Client: The target is a gammaproteobacterial beta-lactamase hydrolase-like protein containing a phosphatase-like domain, and the site is a largely helical patch. The binder is a nanobody, numbered sequentially rather than by an antibody scheme.

Target, possibly a single domain: MKMWMALLVVLVAPLSWGANEMFAENRYVGGQPSAADLQRLAASGVRHVINLRPAAEQAGYDESAAVTAEGMQYHNLPVAGAADISFANAQALDALLADIGDEPVLLHCASGNRVGALMALRAAMQGQDDESAIAEGRRWGMTRLEPVVRQRLQEQDCLIAMKSPC

Starting nanobody: EVQLQASGGGFVQPGGSLRLSCAASGAPFGKIAIGWFRQAPGKEREFVSAIRTDPSGKHYYADSVKGRFTISRDNSKNTVYLQMNSLRAEDTATYYCAWFVLRPSNTIELYWGQGTQVTVSS

Computed backbone of the complex, before any changes:
Amino acid sequence: MKMWMALLVVLVAPLSWGANEMFAENRYVGGQPSAADLQRLAASGVRHVINLRPAAEQAGYDESAAVTAEGMQYHNLPVAGAADISFANAQALDALLADIGDEPVLLHCASGNRVGALMALRAAMQGQDDESAIAEGRRWGMTRLEPVVRQRLQEQDCLIAMKSPC
Amino acid sequence: EVQLQASGGGFVQPGGSLRLSCAASGAPFGKIAIGWFRQAPGKEREFVSAIRTDPSGKHYYADSVKGRFTISRDNSKNTVYLQMNSLRAEDTATYYCAWFVLRPSNTIELYWGQGTQVTVSS
Repeated sequence: MKMWMALLVVLVAPLSWGANEMFAENRYVGGQPSAADLQRLAASGVRHVINLRPAAEQAGYDESAAVTAEGMQYHNLPVAGAADISFANAQALDALLADIGDEPVLLHCASGNRVGALMALRAAMQGQDDESAIAEGRRWGMTRLEPVVRQRLQEQDCLIAMKSPC
Repeated sequence: EVQLQASGGGFVQPGGSLRLSCAASGAPFGKIAIGWFRQAPGKEREFVSAIRTDPSGKHYYADSVKGRFTISRDNSKNTVYLQMNSLRAEDTATYYCAWFVLRPSNTIELYWGQGTQVTVSS
């Protein structure tokens, strides 16, 4: 009986298994990185940072400057609250990801919740059904914004049926 | 390039049946459904039926065709069908298939194919 092979599990705490966990090739998701986190991400090959926090949400440091200092590209797509969980912002996020291509990117907000919500709407726009889109959003970090996403998905039934107003 | 090819129109007597086909290729980002509209002479184009492109296959019908028309799809052929039963003279129209594309403004933009004529007459 030797449980001391468990020490190998501790080695999985870095970016692959922690708050910035990767679940798709070259895609990282999480909450607000520190300046030190940005340095580690850049050293690991991350080339882009997409920040969903509006400028009024202070991070405690100048993130744009910190990202640029590490040789990464900074992108801001402000999503303040439930009203900004929209197909318009999901499409804007998709366009950013298309421009970035396969280059490694961190997507973040304060906790990852808003990233997950937009990724759910993006998945729906890519042809996933409602429950598959919700599952994708939760995989990306969506939690309390799920009801907002479900409301946006339900609004589409009215539009498809050509029932105006919706 | 997005292309829609509607076919299967023709002449039929009242009470008869026709099956329309819409072969689709390519699709822009935001495609959420494909469906049918019709336009009778002197009338505005009106919604007939739609089916979602996702695996749910949820479908929608105008009240005037419920119970008589059935929309379906065959994903292996990228084709959508409209089975029209119990046809009536008022079903006479040019039938168009269209992509339903969600725009950032939370509206649907329709991308049209070529129409096919359906004539229901004695």

Consultant: All structures and binding outcomes here are computed, not measured. Initially, the binder's Ile32, Ala33, Arg52, Tyr60 and Phe100 surround target Ile160, while its framework Phe37 and Phe47 meet target Met162.

Client: Binder Ser56 grazes target Asp129, and Lys58 forms a salt bridge with target Asp157. Is S56N/K58P expected to increase affinity?

Consultant: No change is expected, so the starting sequence remains the working design. Asn56 has no stable partner and Pro58 loses the bridge. A new backbone hydrogen bond between binder Asp54 and target Gly127 may compensate.

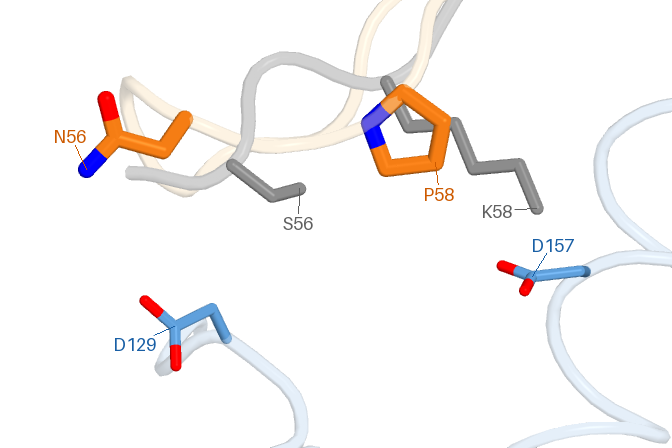
S56N/K58P, with old side chains gray, new ones orange, and target Asp129 and Asp157 blue. Only one of the repeated predictions is pictured each time, with dashes for its possible hydrogen bonds; the text goes by what most predictions agree on, which may be fewer bonds.

Client: Binder Phe100 rests on target Ile160 and Met162, Leu102 meets target Phe87, and Ser105 has no stable partner. Can F100Y/L102E/S105P out-bind the working design?

Consultant: Yes, by a large predicted margin, and it becomes the working design. In a shifted pose, Tyr100 hydrogen-bonds to the target's Ile160 backbone, Glu102 to its Gln156 and the backbone of Phe87 and Ala88, and Pro105 touches its Ala83. A carboxylate suits exposed amides at a helix start, which may explain the gain, though no substitution is isolated.

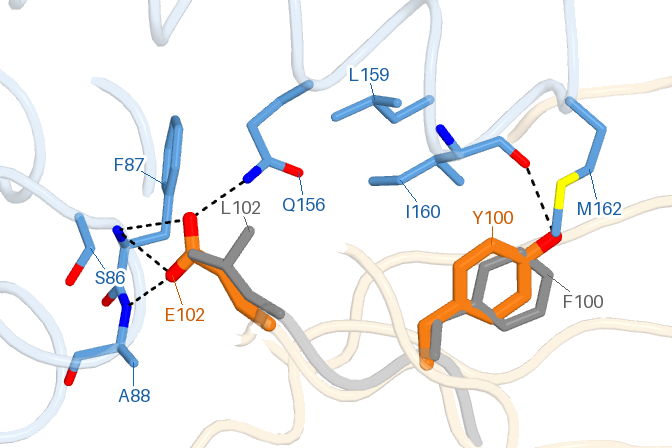
F100Y/L102E near target Phe87, Ala88, Gln156 and Ile160, with the old binder overlaid on the new pose.

Client: Binder Asp54 and Ser56 now touch target Met125, Ser56 with a backbone hydrogen bond, while Leu110 grazes target Met162. Is D54R/S56N/L110T a gain, a loss or neutral?

Consultant: A large predicted loss. Arg54 pairs with target Asp94, but Thr110 has no partner, and the bonds from binder 56 to target Met125 and from Glu102 to target Phe87 disappear. These losses may outweigh the new salt bridge.

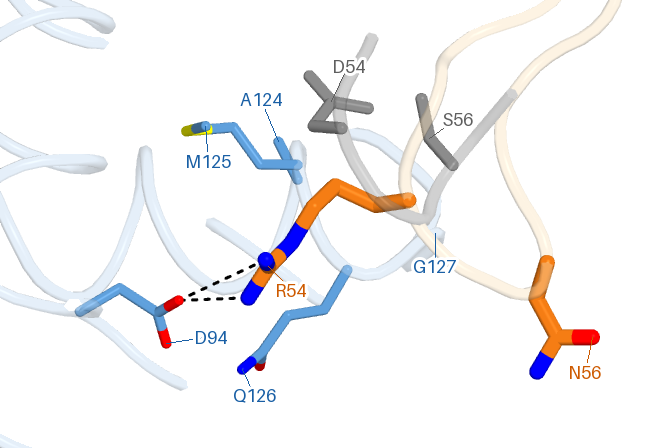
D54R/S56N near target Asp94, Met125, Gln126 and Gly127.

Client: Binder Ile32 touches target Gln156 and Ile160, Glu102 holds that helix start, and Ile108 meets target Leu159. Which way does affinity move with I32V/E102R/I108V?

Consultant: Sharply downward, in the prediction. The pose shifts and both valines make less contact. Arg102 still touches target Phe87 but cannot accept hydrogen bonds from backbone amides as glutamate does, a plausible cause.

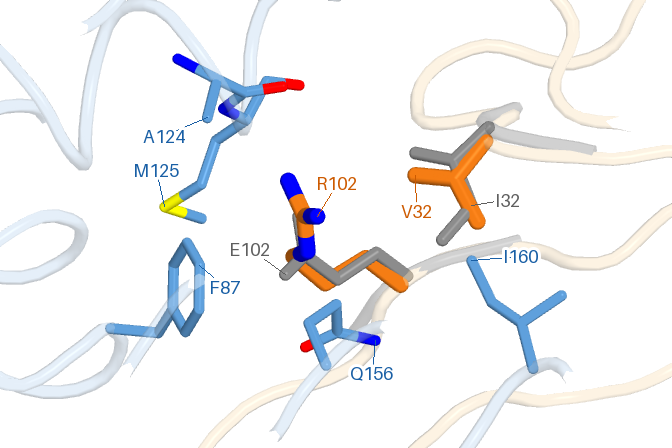
I32V/E102R near target Phe87, Gln156 and Ile160, with the old binder overlaid.

Client: Binder Phe29 now lacks a stable partner, Asp54 touches target Met125, and Pro104 touches target Ser86. For F29L/D54L/P104W, what is the direction of any change?

Consultant: Downward: modelled binding deteriorates greatly. Leu54 spreads over target Gln91, Asp94, Met125 and Gln126, but Leu29 and Trp104 engage nothing steadily. Binder Ile32 and Ala33 leave target Ile160, suggesting poorer overall seating.

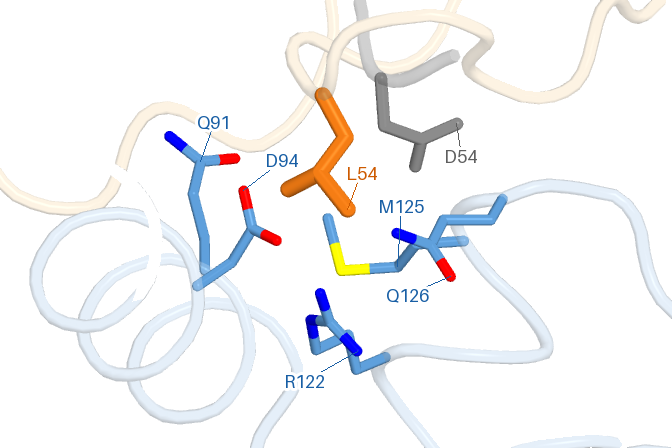
D54L among target Gln91, Asp94, Met125 and Gln126.

Client: The binder's Lys31 backbone bonds to target Gln91, Arg52 lies against target Phe87 and Ile160, and Asp54 against target Met125. Is K31H/R52S/D54N likely to be stickier?

Consultant: No, it is predicted to be less sticky. Asn54 keeps its contact, but His31 only brushes target Gln91 and Ser52 has no lasting partner. Serine may be too short to replace arginine's packing.

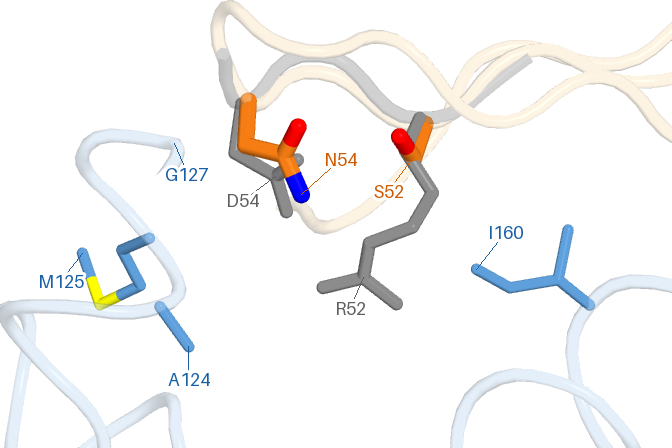
R52S/D54N near target Met125 and Ile160, with the old binder overlaid.

Client: Binder Lys31 bonds to target Gln91, while Tyr100 bonds to target Ile160 and touches Met162. Is K31H/Y100Q expected to increase affinity?

Consultant: Yes, an increase is expected, and this becomes the working design. Both hydrogen bonds persist, although Gln100 leaves target Met162. An aromatic ring appears unnecessary there, but the contacts do not explain the improvement.

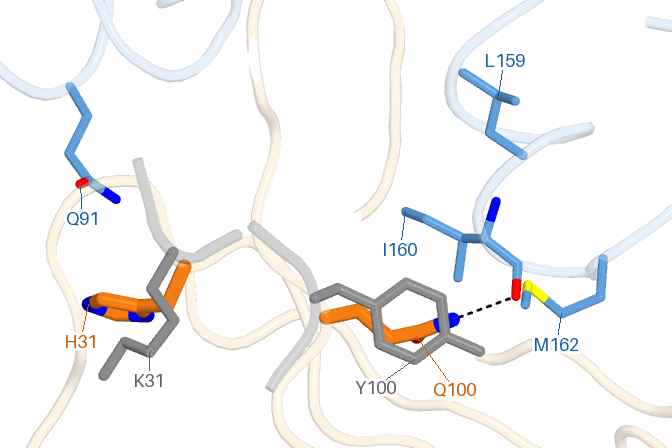
K31H/Y100Q near target Gln91, Ile160 and Met162.

Client: Binder Ile32 contacts target Gln156 and Ile160, and Ser56 shares a backbone bond with target Met125. Can I32V/S56T out-bind the working design?

Consultant: No, it is predicted to fall far short. Val32 retains only target Ile160, and Thr56 moves to target Asp129. The shifted pose breaks the bonds from binder His31 to target Gln91 and Glu102 to target Ala88, which probably contributes.

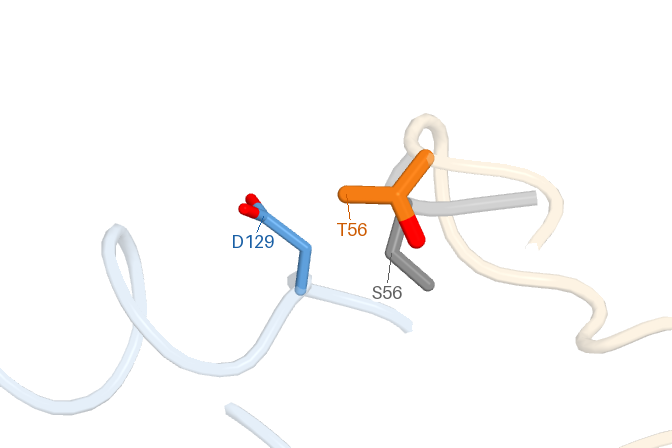
S56T beside target Asp129, with the old binder overlaid.

Client: Binder Ile32 and Ser56 have those same partners, and Glu102 bonds to target Phe87, Ala88 and Gln156. How would you label I32S/S56W/E102G: gain, loss or neutral?

Consultant: A large computed loss. No reliable binding arrangement emerges, so new contacts cannot be assigned. Removing both a hydrophobic side chain and the carboxylate may be responsible.

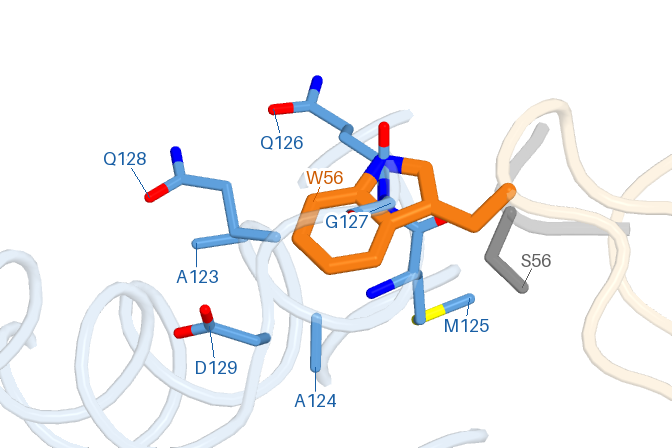
S56W placed on the earlier pose, near target Met125, Gln126 and Asp129.

Client: Binder Arg52 lies against target Phe87 and Ile160, and Ser56 bonds to target Met125. Where does affinity move with R52K/S56A?

Consultant: Far downward, as modelled. Lys52 bonds to target Gln156 and Asp157, but Ala56 is unengaged and the pose shifts. Keeping the positive charge seems insufficient to preserve the fit, though either substitution could be responsible.

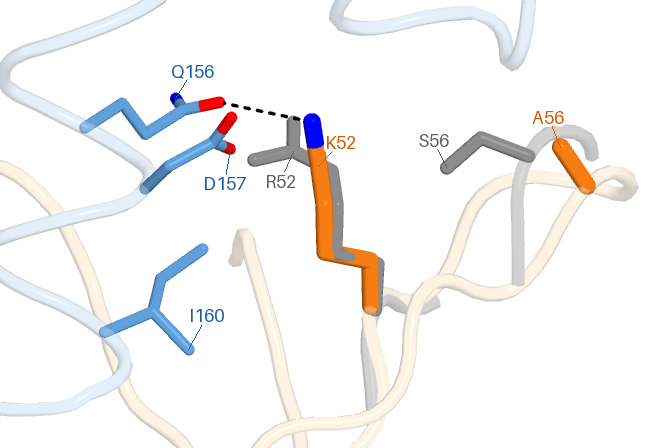
R52K/S56A with target Gln156, Asp157 and Ile160, and the old binder overlaid.

Client: Binder Asp54 touches target Met125, Glu102 holds the helix start, and Asn106 hydrogen-bonds to target Arg152 and Glu155. Which direction does binding take with D54G/E102P/N106I?

Consultant: Downward: predicted binding deteriorates severely. In a shifted pose, the new residues merely skim target Gly127, Gln156 and Leu159, respectively. Neither proline nor isoleucine offers side-chain hydrogen bonds, a likely part of the cost.

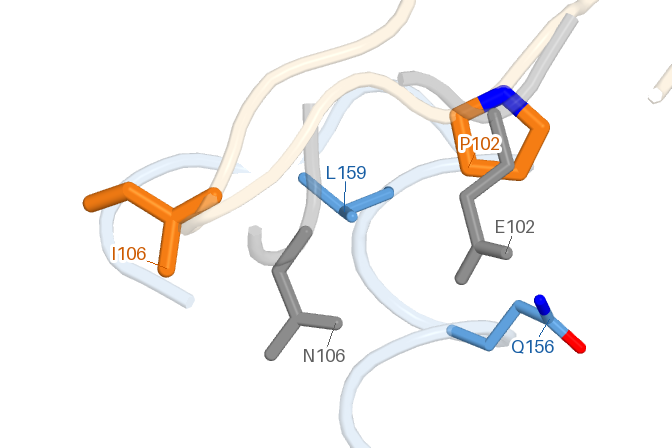
E102P/N106I near target Gln156 and Leu159, with the old binder overlaid.

Client: Binder Lys58 pairs with target Asp157, while Thr107 grazes target Leu159 and Ile108 rests against it. Is K58H/T107F/I108W likely to make the binder stickier?

Consultant: No, far less sticky is the prediction, and the complex is too uncertain to read contacts from. Two bulky rings might crowd target Leu159, but that is conjecture.

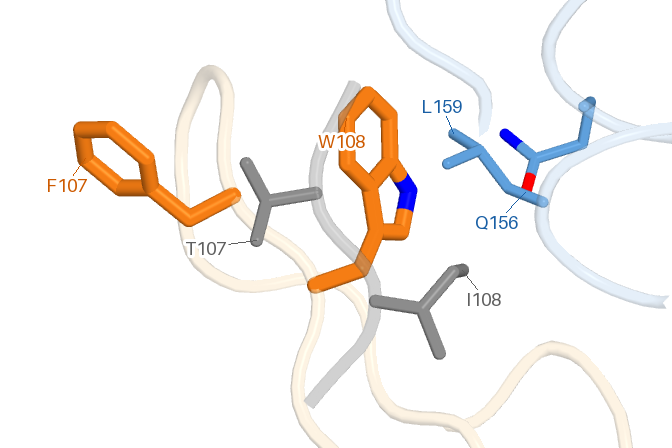
T107F/I108W placed on the earlier pose, near target Gln156 and Leu159.

Client: Binder Ser56 bonds to target Met125, and Glu102 to target Phe87, Ala88 and Gln156. Should S56D/E102T raise affinity?

Consultant: No, a large decrease is expected. The pose shifts, putting Asp56 against the similarly charged target Asp129. Thr102 keeps the bond to target Gln156 but loses those to the backbone, perhaps for lack of reach and charge.

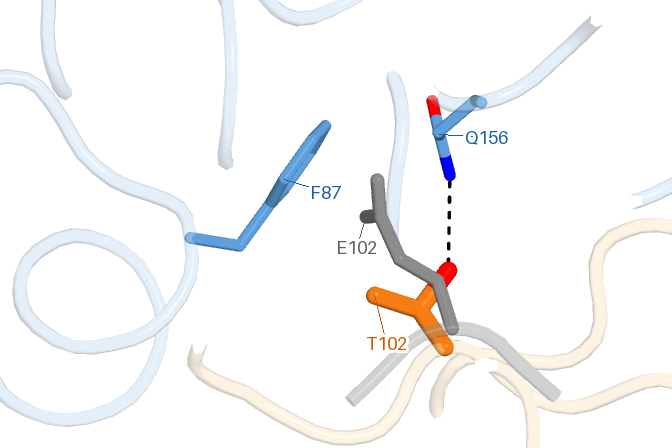
E102T near target Phe87 and Gln156, with the old binder overlaid.

Client: Binder Asp54 touches target Met125, Pro55 skims target Met125 and Gln126, and Ile108 meets target Leu159. Can D54F/P55F/I108V beat the working design?

Consultant: No, its computed binding falls far short. The rings reach target Gln91, Met125 and Gln126, and Val108 keeps its partner. However, binder Ser56 and Asn106 lose their bonds to target Met125 and Arg152, which the added packing apparently cannot offset.

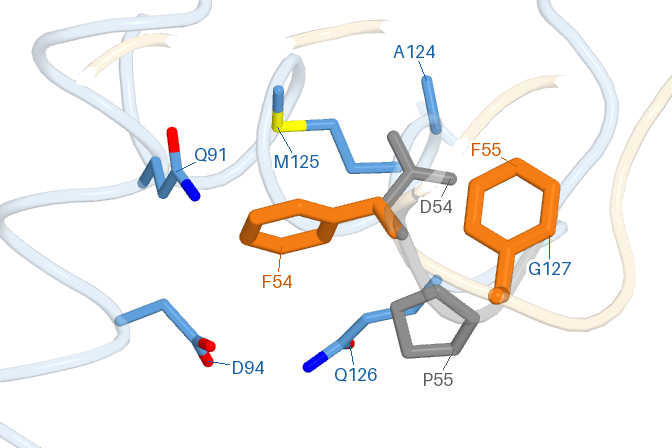
D54F/P55F near target Gln91, Met125 and Gln126.

Client: Binder Ser56 bonds to target Met125, and Leu110 lightly touches target Met162. Is S56G/L110F a gain, a loss or neutral?

Consultant: A large predicted loss. Gly56 disengages, Phe110 adds no contact, and binder Arg52 leaves target Ile160. Glycine may loosen CDR2, though its effect is not isolated.

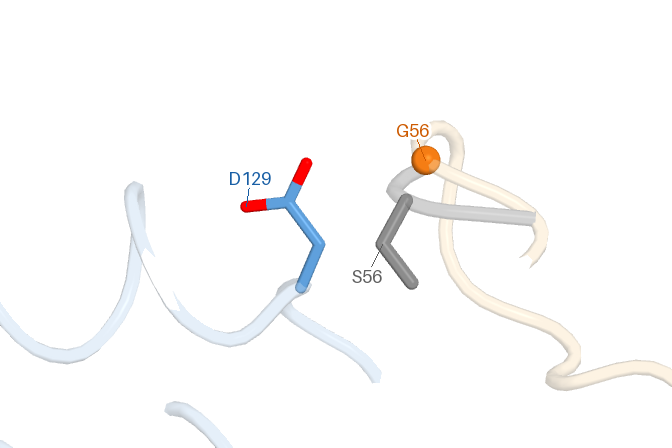
S56G near target Asp129, with the old binder overlaid.

Client: Binder Pro55 skims target Met125 and Gln126, beside Ser56's backbone bond to target Met125. Which way does affinity move with P55R/S56Y?

Consultant: Upward, in the prediction, making this the working design. Arg55 forms a salt bridge with target Asp94, despite the target's nearby Arg122. Tyr56 gives up the backbone bond but hydrogen-bonds to target Asp94 and Gln126 and covers Met125. Binder Thr53 and Asp54 also gain bonds to target Gln91. Together these probably outweigh some lost packing around target Ile160.

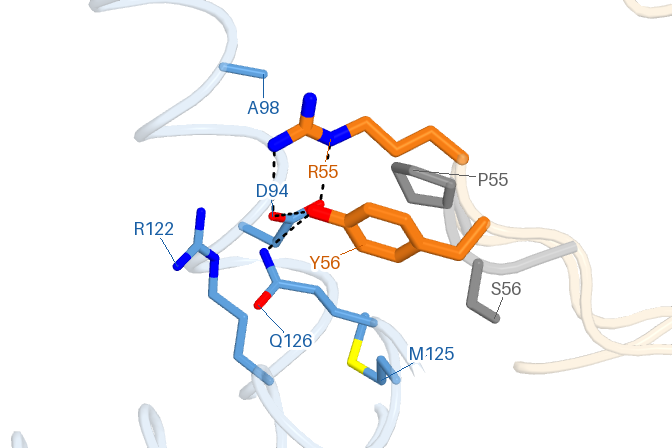
P55R/S56Y near target Asp94, Arg122, Met125 and Gln126, with the old binder overlaid.

Client: Binder Gly30 grazes target Ala88, Ala33 grazes target Ile160, and Arg55 pairs with target Asp94. For G30S/A33M/R55Y, what is the direction of any change?

Consultant: Downward: modelled binding deteriorates greatly, with no dependable placement of the binder. Tyrosine cannot keep the salt bridge and methionine might crowd the interface, but no contacts are available to confirm either cause.

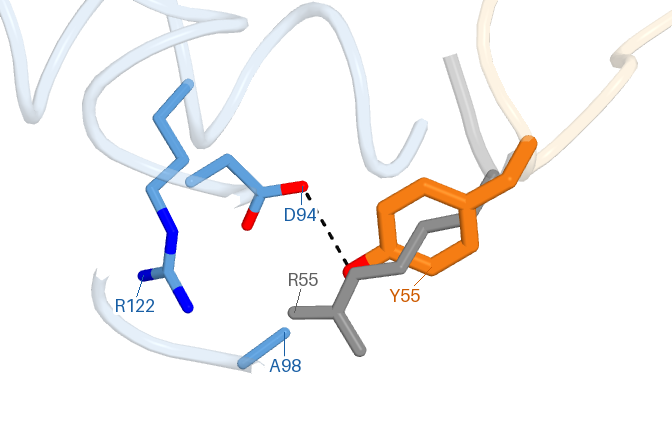
R55Y near target Asp94, Ala98 and Arg122.

Client: Which design is best overall?

Consultant: The one carrying K31H/P55R/S56Y/F100Q/L102E/S105P. It has a confidently modelled interface and is predicted to bind far better than the start.

Its sequence: EVQLQASGGGFVQPGGSLRLSCAASGAPFGHIAIGWFRQAPGKEREFVSAIRTDRYGKHYYADSVKGRFTISRDNSKNTVYLQMNSLRAEDTATYYCAWQVERPPNTIELYWGQGTQVTVSS

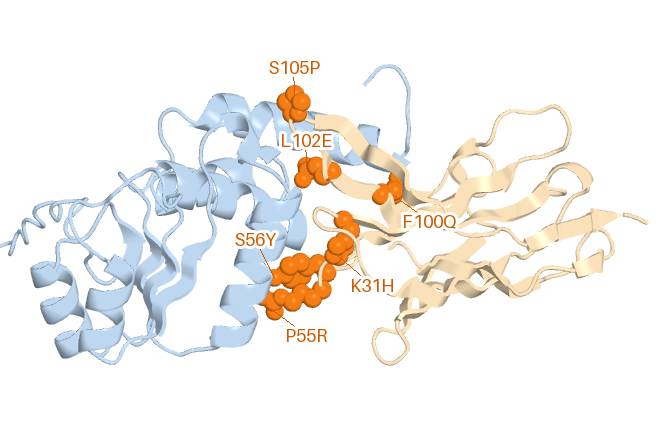
The final complex, with the target pale blue, the binder pale orange and side chains that differ from the start as orange spheres.

Client: What does this target want from a binder?

Consultant: The predictions favor engaging three areas together. The first is the target's hydrophobic stretch from Leu159 to Met162, covered by binder Ile32, Phe37, Phe47, Arg52, Tyr60, Ile108 and Leu110. There they also favor a hydrogen-bond donor at binder 100 for the target's Ile160 backbone. The second is the helix start at target Phe87 and Ala88, matched by glutamate at binder 102. The third comprises target Gln91, Asp94, Met125 and Gln126, where CDR2 supplies hydrogen bonds, a positive charge at 55 and a polar aromatic ring at 56.

They disfavor variants that replace binder Glu102, Arg52 or Asp54, shrink Ile32, or resize Ile108. Extra packing or a new salt bridge often fails to pay when existing hydrogen bonds are lost. Because every variant combines substitutions, these preferences for individual positions remain inferences.